Changing a minibinder against a Flavobacterium SRPBCC family protein

The target is an SRPBCC family protein from Flavobacterium.

Target sequence: MKVTSLQINSFTYSLLHKVNAKILEWDLEPLVGKALYSKHHSAGYLELKMYFDKQSEYSKNEIIWNIPDYPIAIETINYKLEIQDGLSAFIKYMSALRGESVYLTFEINDIAFDITSTMKRPFENATIYALISCFDKETIPFSEERIKGMKDTTAWLLERNELF

Starting binder sequence: SEEEKEVAKQMKKLEKLAEELEEKMEKYEKRVKKSGGGGISADLIRKVSILSRHYKKIMKKVEEANGKVSLDDRSRYINLATKFAENLIELI

Predicted structure:
Amino acid sequence: MKVTSLQINSFTYSLLHKVNAKILEWDLEPLVGKALYSKHHSAGYLELKMYFDKQSEYSKNEIIWNIPDYPIAIETINYKLEIQDGLSAFIKYMSALRGESVYLTFEINDIAFDITSTMKRPFENATIYALISCFDKETIPFSEERIKGMKDTTAWLLERNELF
Amino acid sequence: SEEEKEVAKQMKKLEKLAEELEEKMEKYEKRVKKSGGGGISADLIRKVSILSRHYKKIMKKVEEANGKVSLDDRSRYINLATKFAENLIELI
Repeated sequence: MKVTSLQINSFTYSLLHKVNAKILEWDLEPLVGKALYSKHHSAGYLELKMYFDKQSEYSKNEIIWNIPDYPIAIETINYKLEIQDGLSAFIKYMSALRGESVYLTFEINDIAFDITSTMKRPFENATIYALISCFDKETIPFSEERIKGMKDTTAWLLERNELF
Repeated sequence: SEEEKEVAKQMKKLEKLAEELEEKMEKYEKRVKKSGGGGISADLIRKVSILSRHYKKIMKKVEEANGKVSLDDRSRYINLATKFAENLIELI
């Protein structure tokens, strides 16, 4: 019954434990997080902003995609599904931890990917890392230079209308 | 030039990886046929197929680009093909 994505990816999700106190204290004001997940042969980066939308007429969770579509990546990396799975798991985690229903808006404001990635879920892991980054900027460091290189390669391929 | 030497080095590395990948792909394909797909996940078969198609397209660009594009662009094609080949070898 309580089998969740948290049990399936236990190491990455267990890192949320480190920010439990800050999740409990959070007053739902906007937080920005960003992270690179980079494991052997796979990488995903994203930047997100999350908050409770005080102006919403409905109690709902929502994702706002403030990024272009990237059809070049979609065949091997379903980044939208991976991000959705990570955010959904976080909502369940936070709701259980605080003992109350949680309703958040997530803005996905930037991504970068490696089109040669073979690991199943680089963006699910990157989502959890970015959520942790919202509460603790120093837990999972990453290279901005690496992100720029990933984007440069993607731009180069798109400029040439190459493949994928 | 130093840039031309570096690209030649990159190309030699790619050539070795291409040979290794060809051998491993042949073995992989036999495993897939033998198992009828039952011992290898459908998701893995799909990913290998897609990545292999991308690799072949980039390799074609590596061959076609020789002498026709800037040295920087040729290096970019070679390095991308290398990364596809390395990732495919690891995956299968």

All structures and binding outcomes here are computed predictions, not measurements.

What happens when the binder's Lys47 goes to Phe, Asp73 to Trp, Lys83 to Gly and Asn87 to Ala? Lys47 grazes target Thr118 and Met119, Asp73 bonds to target Trp156 and Arg160, Lys83 pairs with target Asp114, and Asn87 hydrogen-bonds to target His41 and Thr116. The mutant is far less likely to bind, by the model, and the starting design remains the incumbent. No reliable pose emerges, probably because so many polar links disappear together.

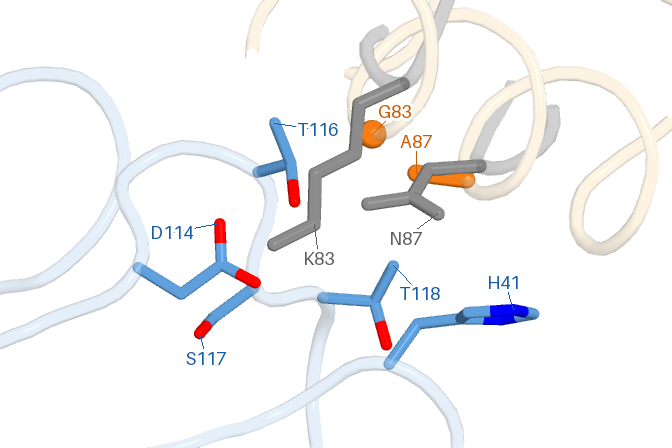
Asn87 to Ala and Lys83 to Gly near target His41, Asp114 and Thr116, with old side chains gray, new ones orange and target residues blue. Throughout, dashed lines are the polar contacts of just the one model drawn; some don't hold up in repeat predictions, and the text doesn't count them.

How does the binder fare with Val7 to Ile, His54 to Trp, Leu91 to Glu and Ile92 to Leu? His54 touches target Glu75 and Phe164, Leu91 rests on target Thr118, and the other two have no steady contact. The modelled interaction gets stronger, and this mutant becomes the incumbent. Trp54 spreads across target Glu75, Ile115, Leu163 and Phe164, while Glu91 lies against target Met119. Either could contribute, but their effects cannot be separated here.

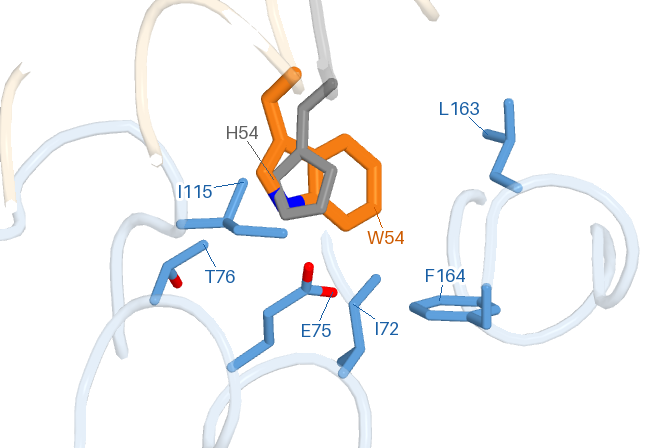
His54 to Trp beside target Glu75, Ile115, Leu163 and Phe164.

What about Leu51 to Lys, Tyr77 to Leu, Leu80 to Met and Glu90 to Leu? Leu51 brushes target Thr116, Thr118 and Met119, Tyr77 and Leu80 share target Trp156, Leu80 also meets target Leu157, and Glu90 touches target His41. The modelled interaction weakens, so the incumbent stays. Lys51 hydrogen-bonds to the target backbone, but Met80 misses Trp156, and the binder's Trp54 loses target Ile115 and Leu163. The lost hydrophobic packing may outweigh the new bonds.

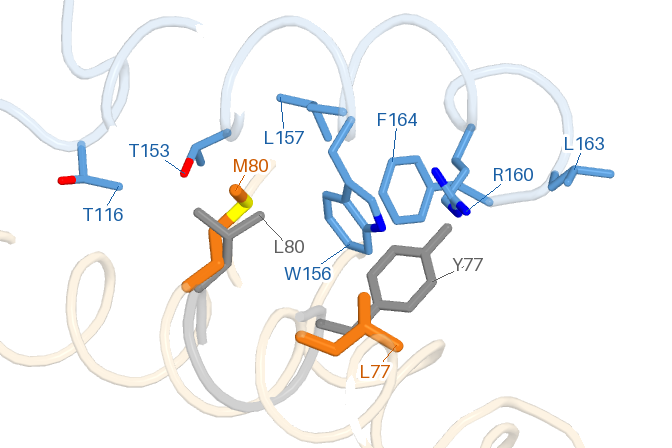
Leu80 to Met and Tyr77 to Leu near target Trp156 and Leu157.

Suppose Trp54 goes back to His and Glu91 back to Leu, where the former covers target Glu75, Ile115, Leu163 and Phe164 and the latter meets target Met119? By the model, this mutant is less likely to bind, and it is dropped. His54 keeps only Phe164, and Leu91 finds no lasting partner. The earlier gain thus seems to involve at least one of these positions.

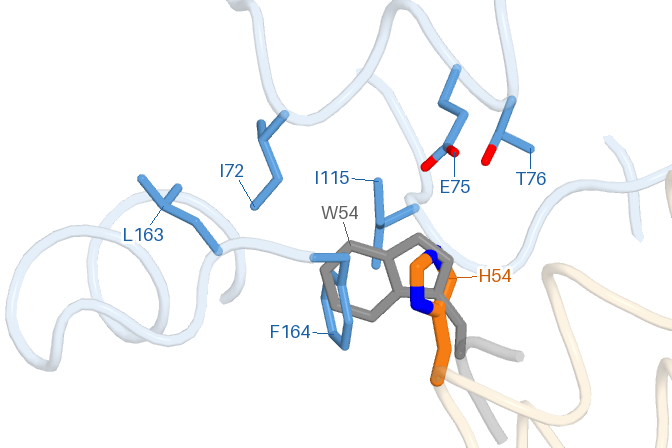
Trp54 to His beside target Glu75, Ile115, Leu163 and Phe164.

What follows from Leu80 to Arg together with Glu91 to Leu? Leu80 sits against target Trp156 and Leu157, and Glu91 against target Met119. The modelled interaction gets much weaker, and the incumbent holds. The model cannot place the binder with confidence. The previous mutant still had a pose with Leu91, so suspicion falls on Arg80, which brings a charge to a hydrophobic patch.

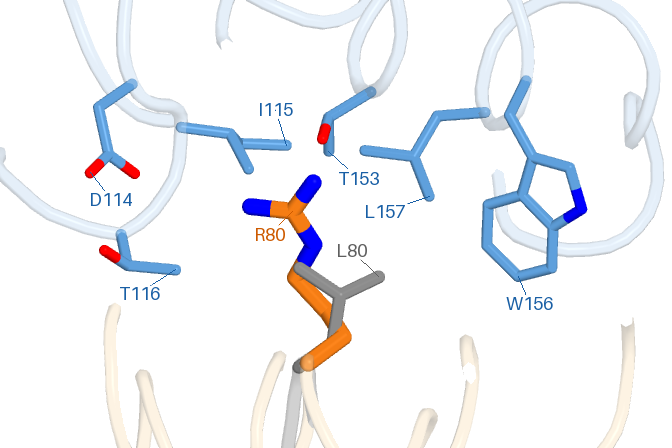
Leu80 to Arg, overlaid on the incumbent's pose, near target Trp156 and Leu157.

How do Leu51 to Trp and Lys57 to Gln play out? Leu51 lightly touches target Thr116, Thr118 and Met119, and Lys57 hydrogen-bonds to the backbone of target Leu163. The result is a weaker modelled interaction, and neither change is kept. Trp51 makes no steady contact despite its size, and Gln57 only skims target Phe164. Losing the backbone bond may matter, though contacts elsewhere rearrange too.

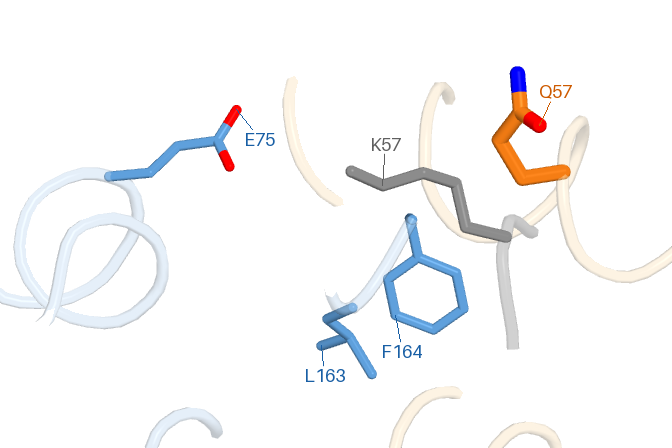
Lys57 to Gln near target Leu163 and Phe164.

What does the model make of Ile50 to Tyr, Leu80 to Lys, Phe84 to Tyr and Glu90 to Asp? Ile50 grazes target Glu75 and Thr76, Leu80 contacts target Trp156 and Leu157, Phe84 meets target Thr116, and Glu90 meets target His41. It finds the mutant far less likely to bind, leaving the incumbent in place. There is no trustworthy pose to inspect. A charge at position 80 is again a plausible cause, although the other changes may share the blame.

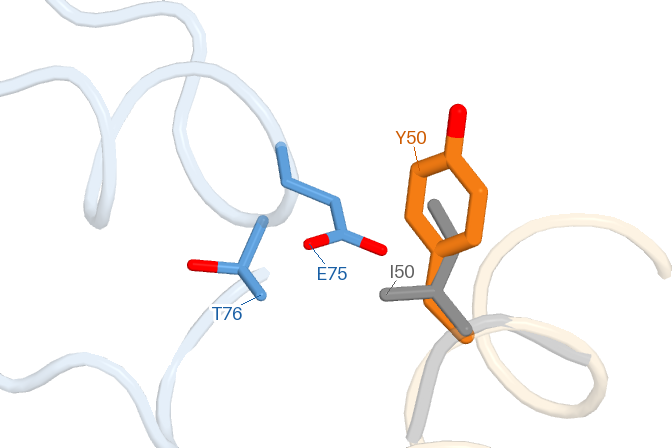
Ile50 to Tyr, overlaid on the incumbent's pose, beside target Glu75 and Thr76.

What comes of Leu51 to Phe with Arg76 to Ala? Leu51 is in slight contact with target Thr116, Thr118 and Met119, while Arg76 forms a salt bridge with target Asp152 and leans on target Trp156. The modelled interaction gets weaker, and the mutant is set aside. Ala76 still touches Trp156 but cannot pair with Asp152, and Phe51 has no steady partner. The binder also shifts, and its Trp54 loses target Ile115 and Leu163, so the cost may be spread across the interface.

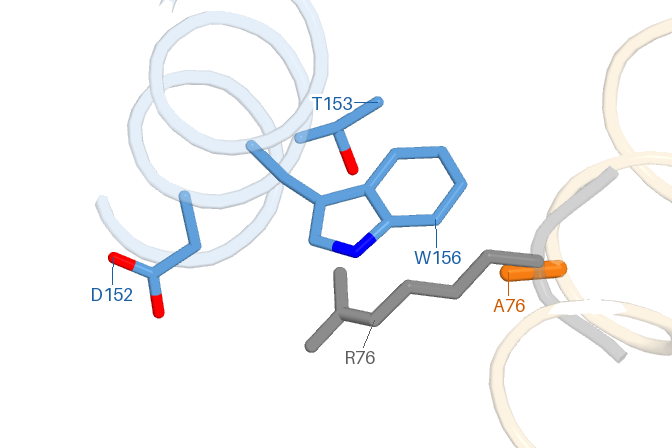
Arg76 to Ala near target Asp152 and Trp156.

And Lys47 to Asp combined with Trp54 to His? Lys47 lies on target Thr118 and Met119, bonding to the Thr118 backbone, and Trp54 spans target Glu75, Ile115, Leu163 and Phe164. This mutant is more likely to bind, by the model, and takes over as the incumbent. Asp47 keeps the packing and hydrogen-bonds to the Met119 backbone, while His54 touches only Phe164. An acid may suit this target loop, which also carries Lys120 and Arg121. Neither change is tested alone, but the broader coverage of Trp54 is evidently dispensable here.

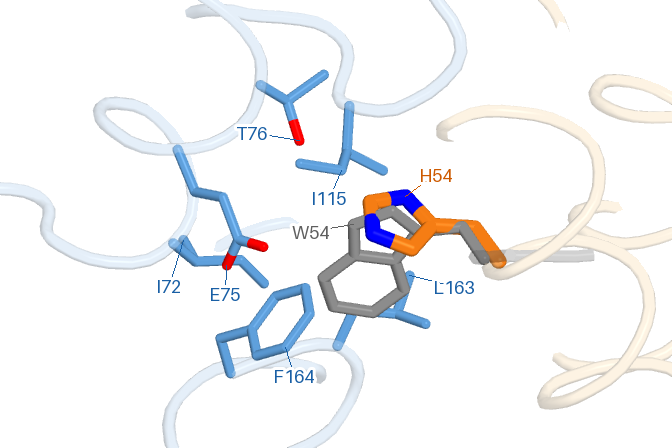
Trp54 to His with target Glu75, Ile115, Leu163 and Phe164 drawn.

What if Arg46 goes to Gln and Asp73 to Glu? Arg46 just reaches target Glu75 and Met119, whereas Asp73 packs against and hydrogen-bonds to target Trp156 and pairs with target Arg160. The modelled interaction weakens, and the incumbent is retained. Gln46 has no steady contact, and Glu73 keeps the salt bridge but loses Trp156. The shorter Asp probably has the reach to serve both partners at once.

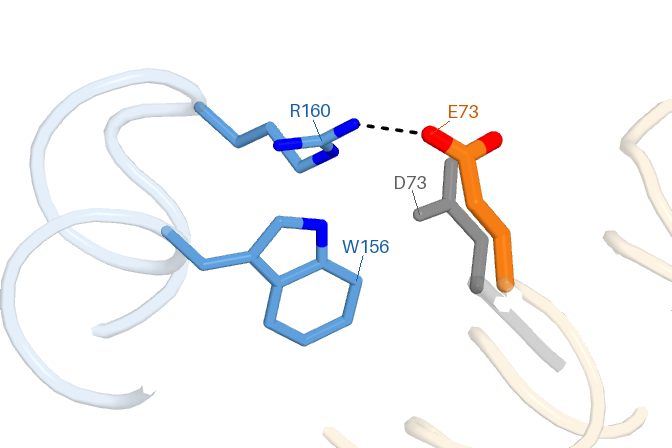
Asp73 to Glu beside target Trp156 and Arg160.

What is the effect of changing Asp47, Lys61, Tyr77 and Glu91 each to Leu? Asp47 bonds to the backbone of target Met119, Lys61 and Tyr77 both bond to target Glu162, and Glu91 now pairs with target Lys120. By the model, binding becomes far less likely, and none of these changes is carried forward. No dependable pose is found. Leucine side chains form neither hydrogen bonds nor salt bridges, which likely explains the loss.

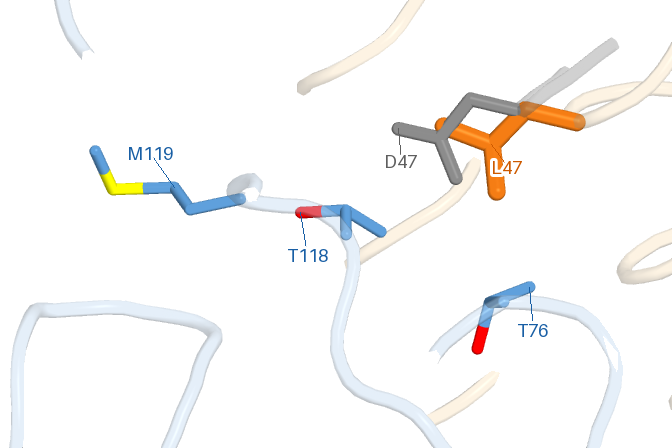
Asp47 to Leu near target Thr118 and Met119.

Where do Asp47 to Met and Phe84 to Met lead? Asp47 touches target Thr118 and Met119 and bonds to the latter's backbone, and Phe84 rests on target Ile115 and Thr116. The modelled interaction gets weaker, so the incumbent continues. Met47 retains only Thr118, while Met84 trades Ile115 for target Phe164. The missing backbone bond is one plausible cause.

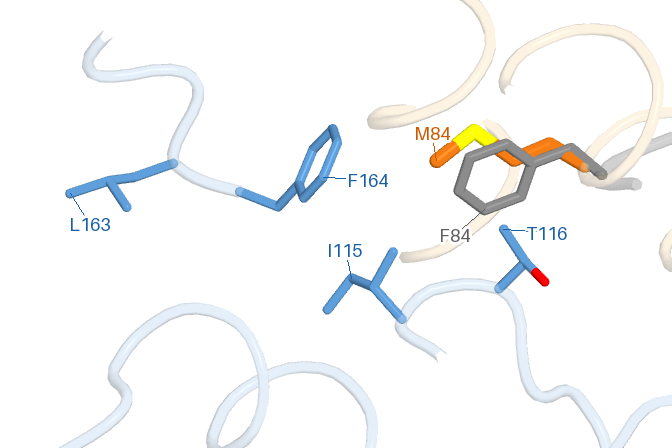
Phe84 to Met among target Ile115, Thr116 and Phe164.

How does Ile50 to Leu with Leu80 to Ser turn out? Ile50 lies against target Thr76, and Leu80 against target Trp156 and Leu157. The mutant is much less likely to bind, by the model, and is discarded. Leu50 preserves its contact, but Ser80 only grazes target Thr116 and Leu157. A small polar side chain probably leaves the hydrophobic patch poorly covered.

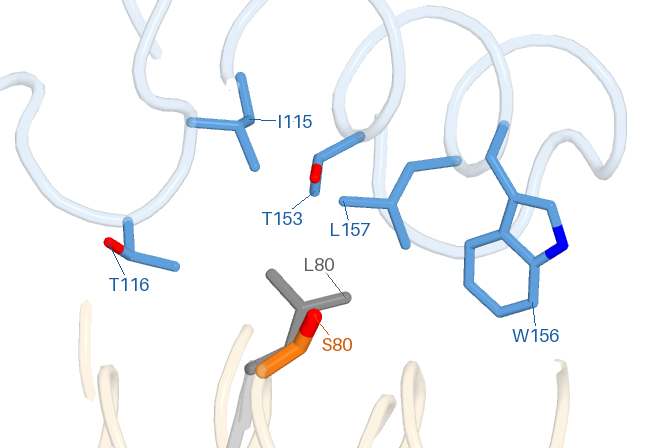
Leu80 to Ser near target Thr116, Trp156 and Leu157.

What about Leu44 to Met, at a position with no steady target contact, and Leu80 to Ala, at the one facing target Trp156 and Leu157? The modelled interaction is far weaker, and the incumbent stands. Met44 also stays clear of the target, and Ala80 hardly reaches Leu157. Position 80 is the likelier cause, suggesting that it needs bulk as well as hydrophobicity.

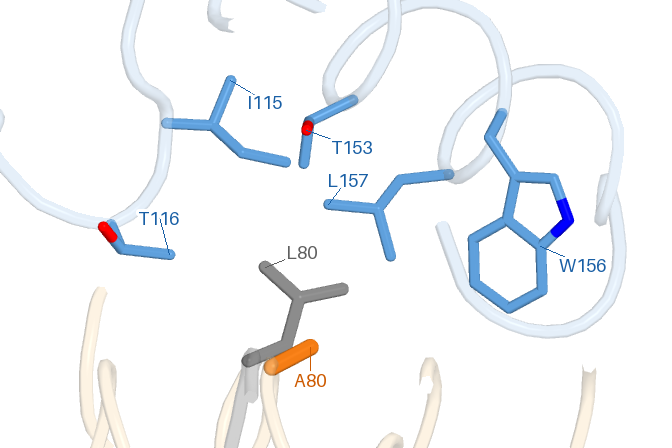
Leu80 to Ala near target Trp156 and Leu157.

What happens with Ser52 to Thr and Phe84 to Ile? Ser52 has no steady target contact, and Phe84 touches target Ile115 and Thr116. The modelled interaction gets stronger, and the mutant becomes the incumbent. Thr52 makes no steady contact either, and Ile84 keeps only Thr116. The binder's Leu51 now packs on Thr116, and its Asp47 moves its backbone bond to target Lys120. The smaller Ile may let the helices settle differently, but the contacts do not clearly explain the gain.

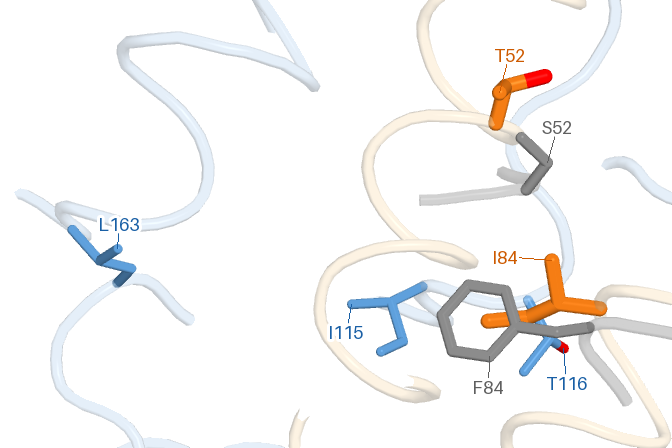
Phe84 to Ile and Ser52 to Thr, with target Ile115, Thr116 and Leu163 drawn.

This last incumbent is the best design overall and, by the model, far more likely to bind than the start. It carries Val7 to Ile, Lys47 to Asp, Ser52 to Thr, Phe84 to Ile, Leu91 to Glu and Ile92 to Leu.

Final binder sequence: SEEEKEIAKQMKKLEKLAEELEEKMEKYEKRVKKSGGGGISADLIRDVSILTRHYKKIMKKVEEANGKVSLDDRSRYINLATKIAENLIEEL

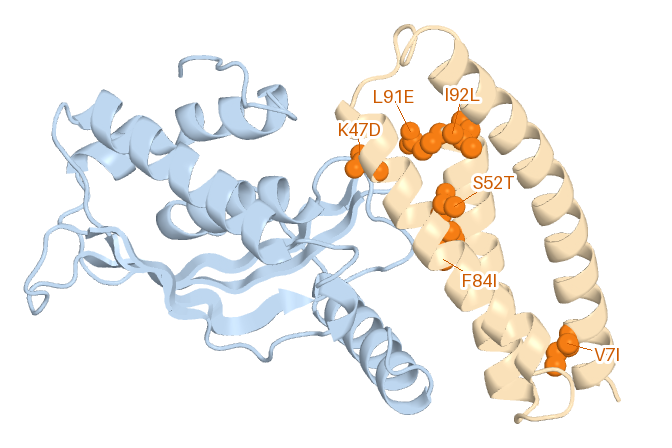
The final complex, with the target pale blue, the binder pale orange and side chains that differ from the start as orange spheres.

The predictions favor a binder whose second and third helices combine hydrophobic packing with well-placed polar groups. The clearest preference is for Leu at binder position 80, facing the target helix that bears Thr153, Trp156 and Leu157: mutants with charged or small residues there all fare far worse. Nearby, the binder's Asp73 engages target Trp156 and Arg160, with its Arg76 and Tyr77 also against Trp156.

Along the target loop from Ile115 to Lys120, the predictions favor Asp at binder position 47 for a backbone hydrogen bond, and medium-sized hydrophobic residues, Leu51 and Ile84, against Thr116. The binder's polar Asn87, Glu90 and Glu91 meet target His41, while its His54 and Ile58 cover target Ile115 and Phe164. Although these changes are only tested in combination, the predictions advise against aromatic residues at 51, a longer acid at 73, and hydrophobic replacements for the polar residues at 47 and 91.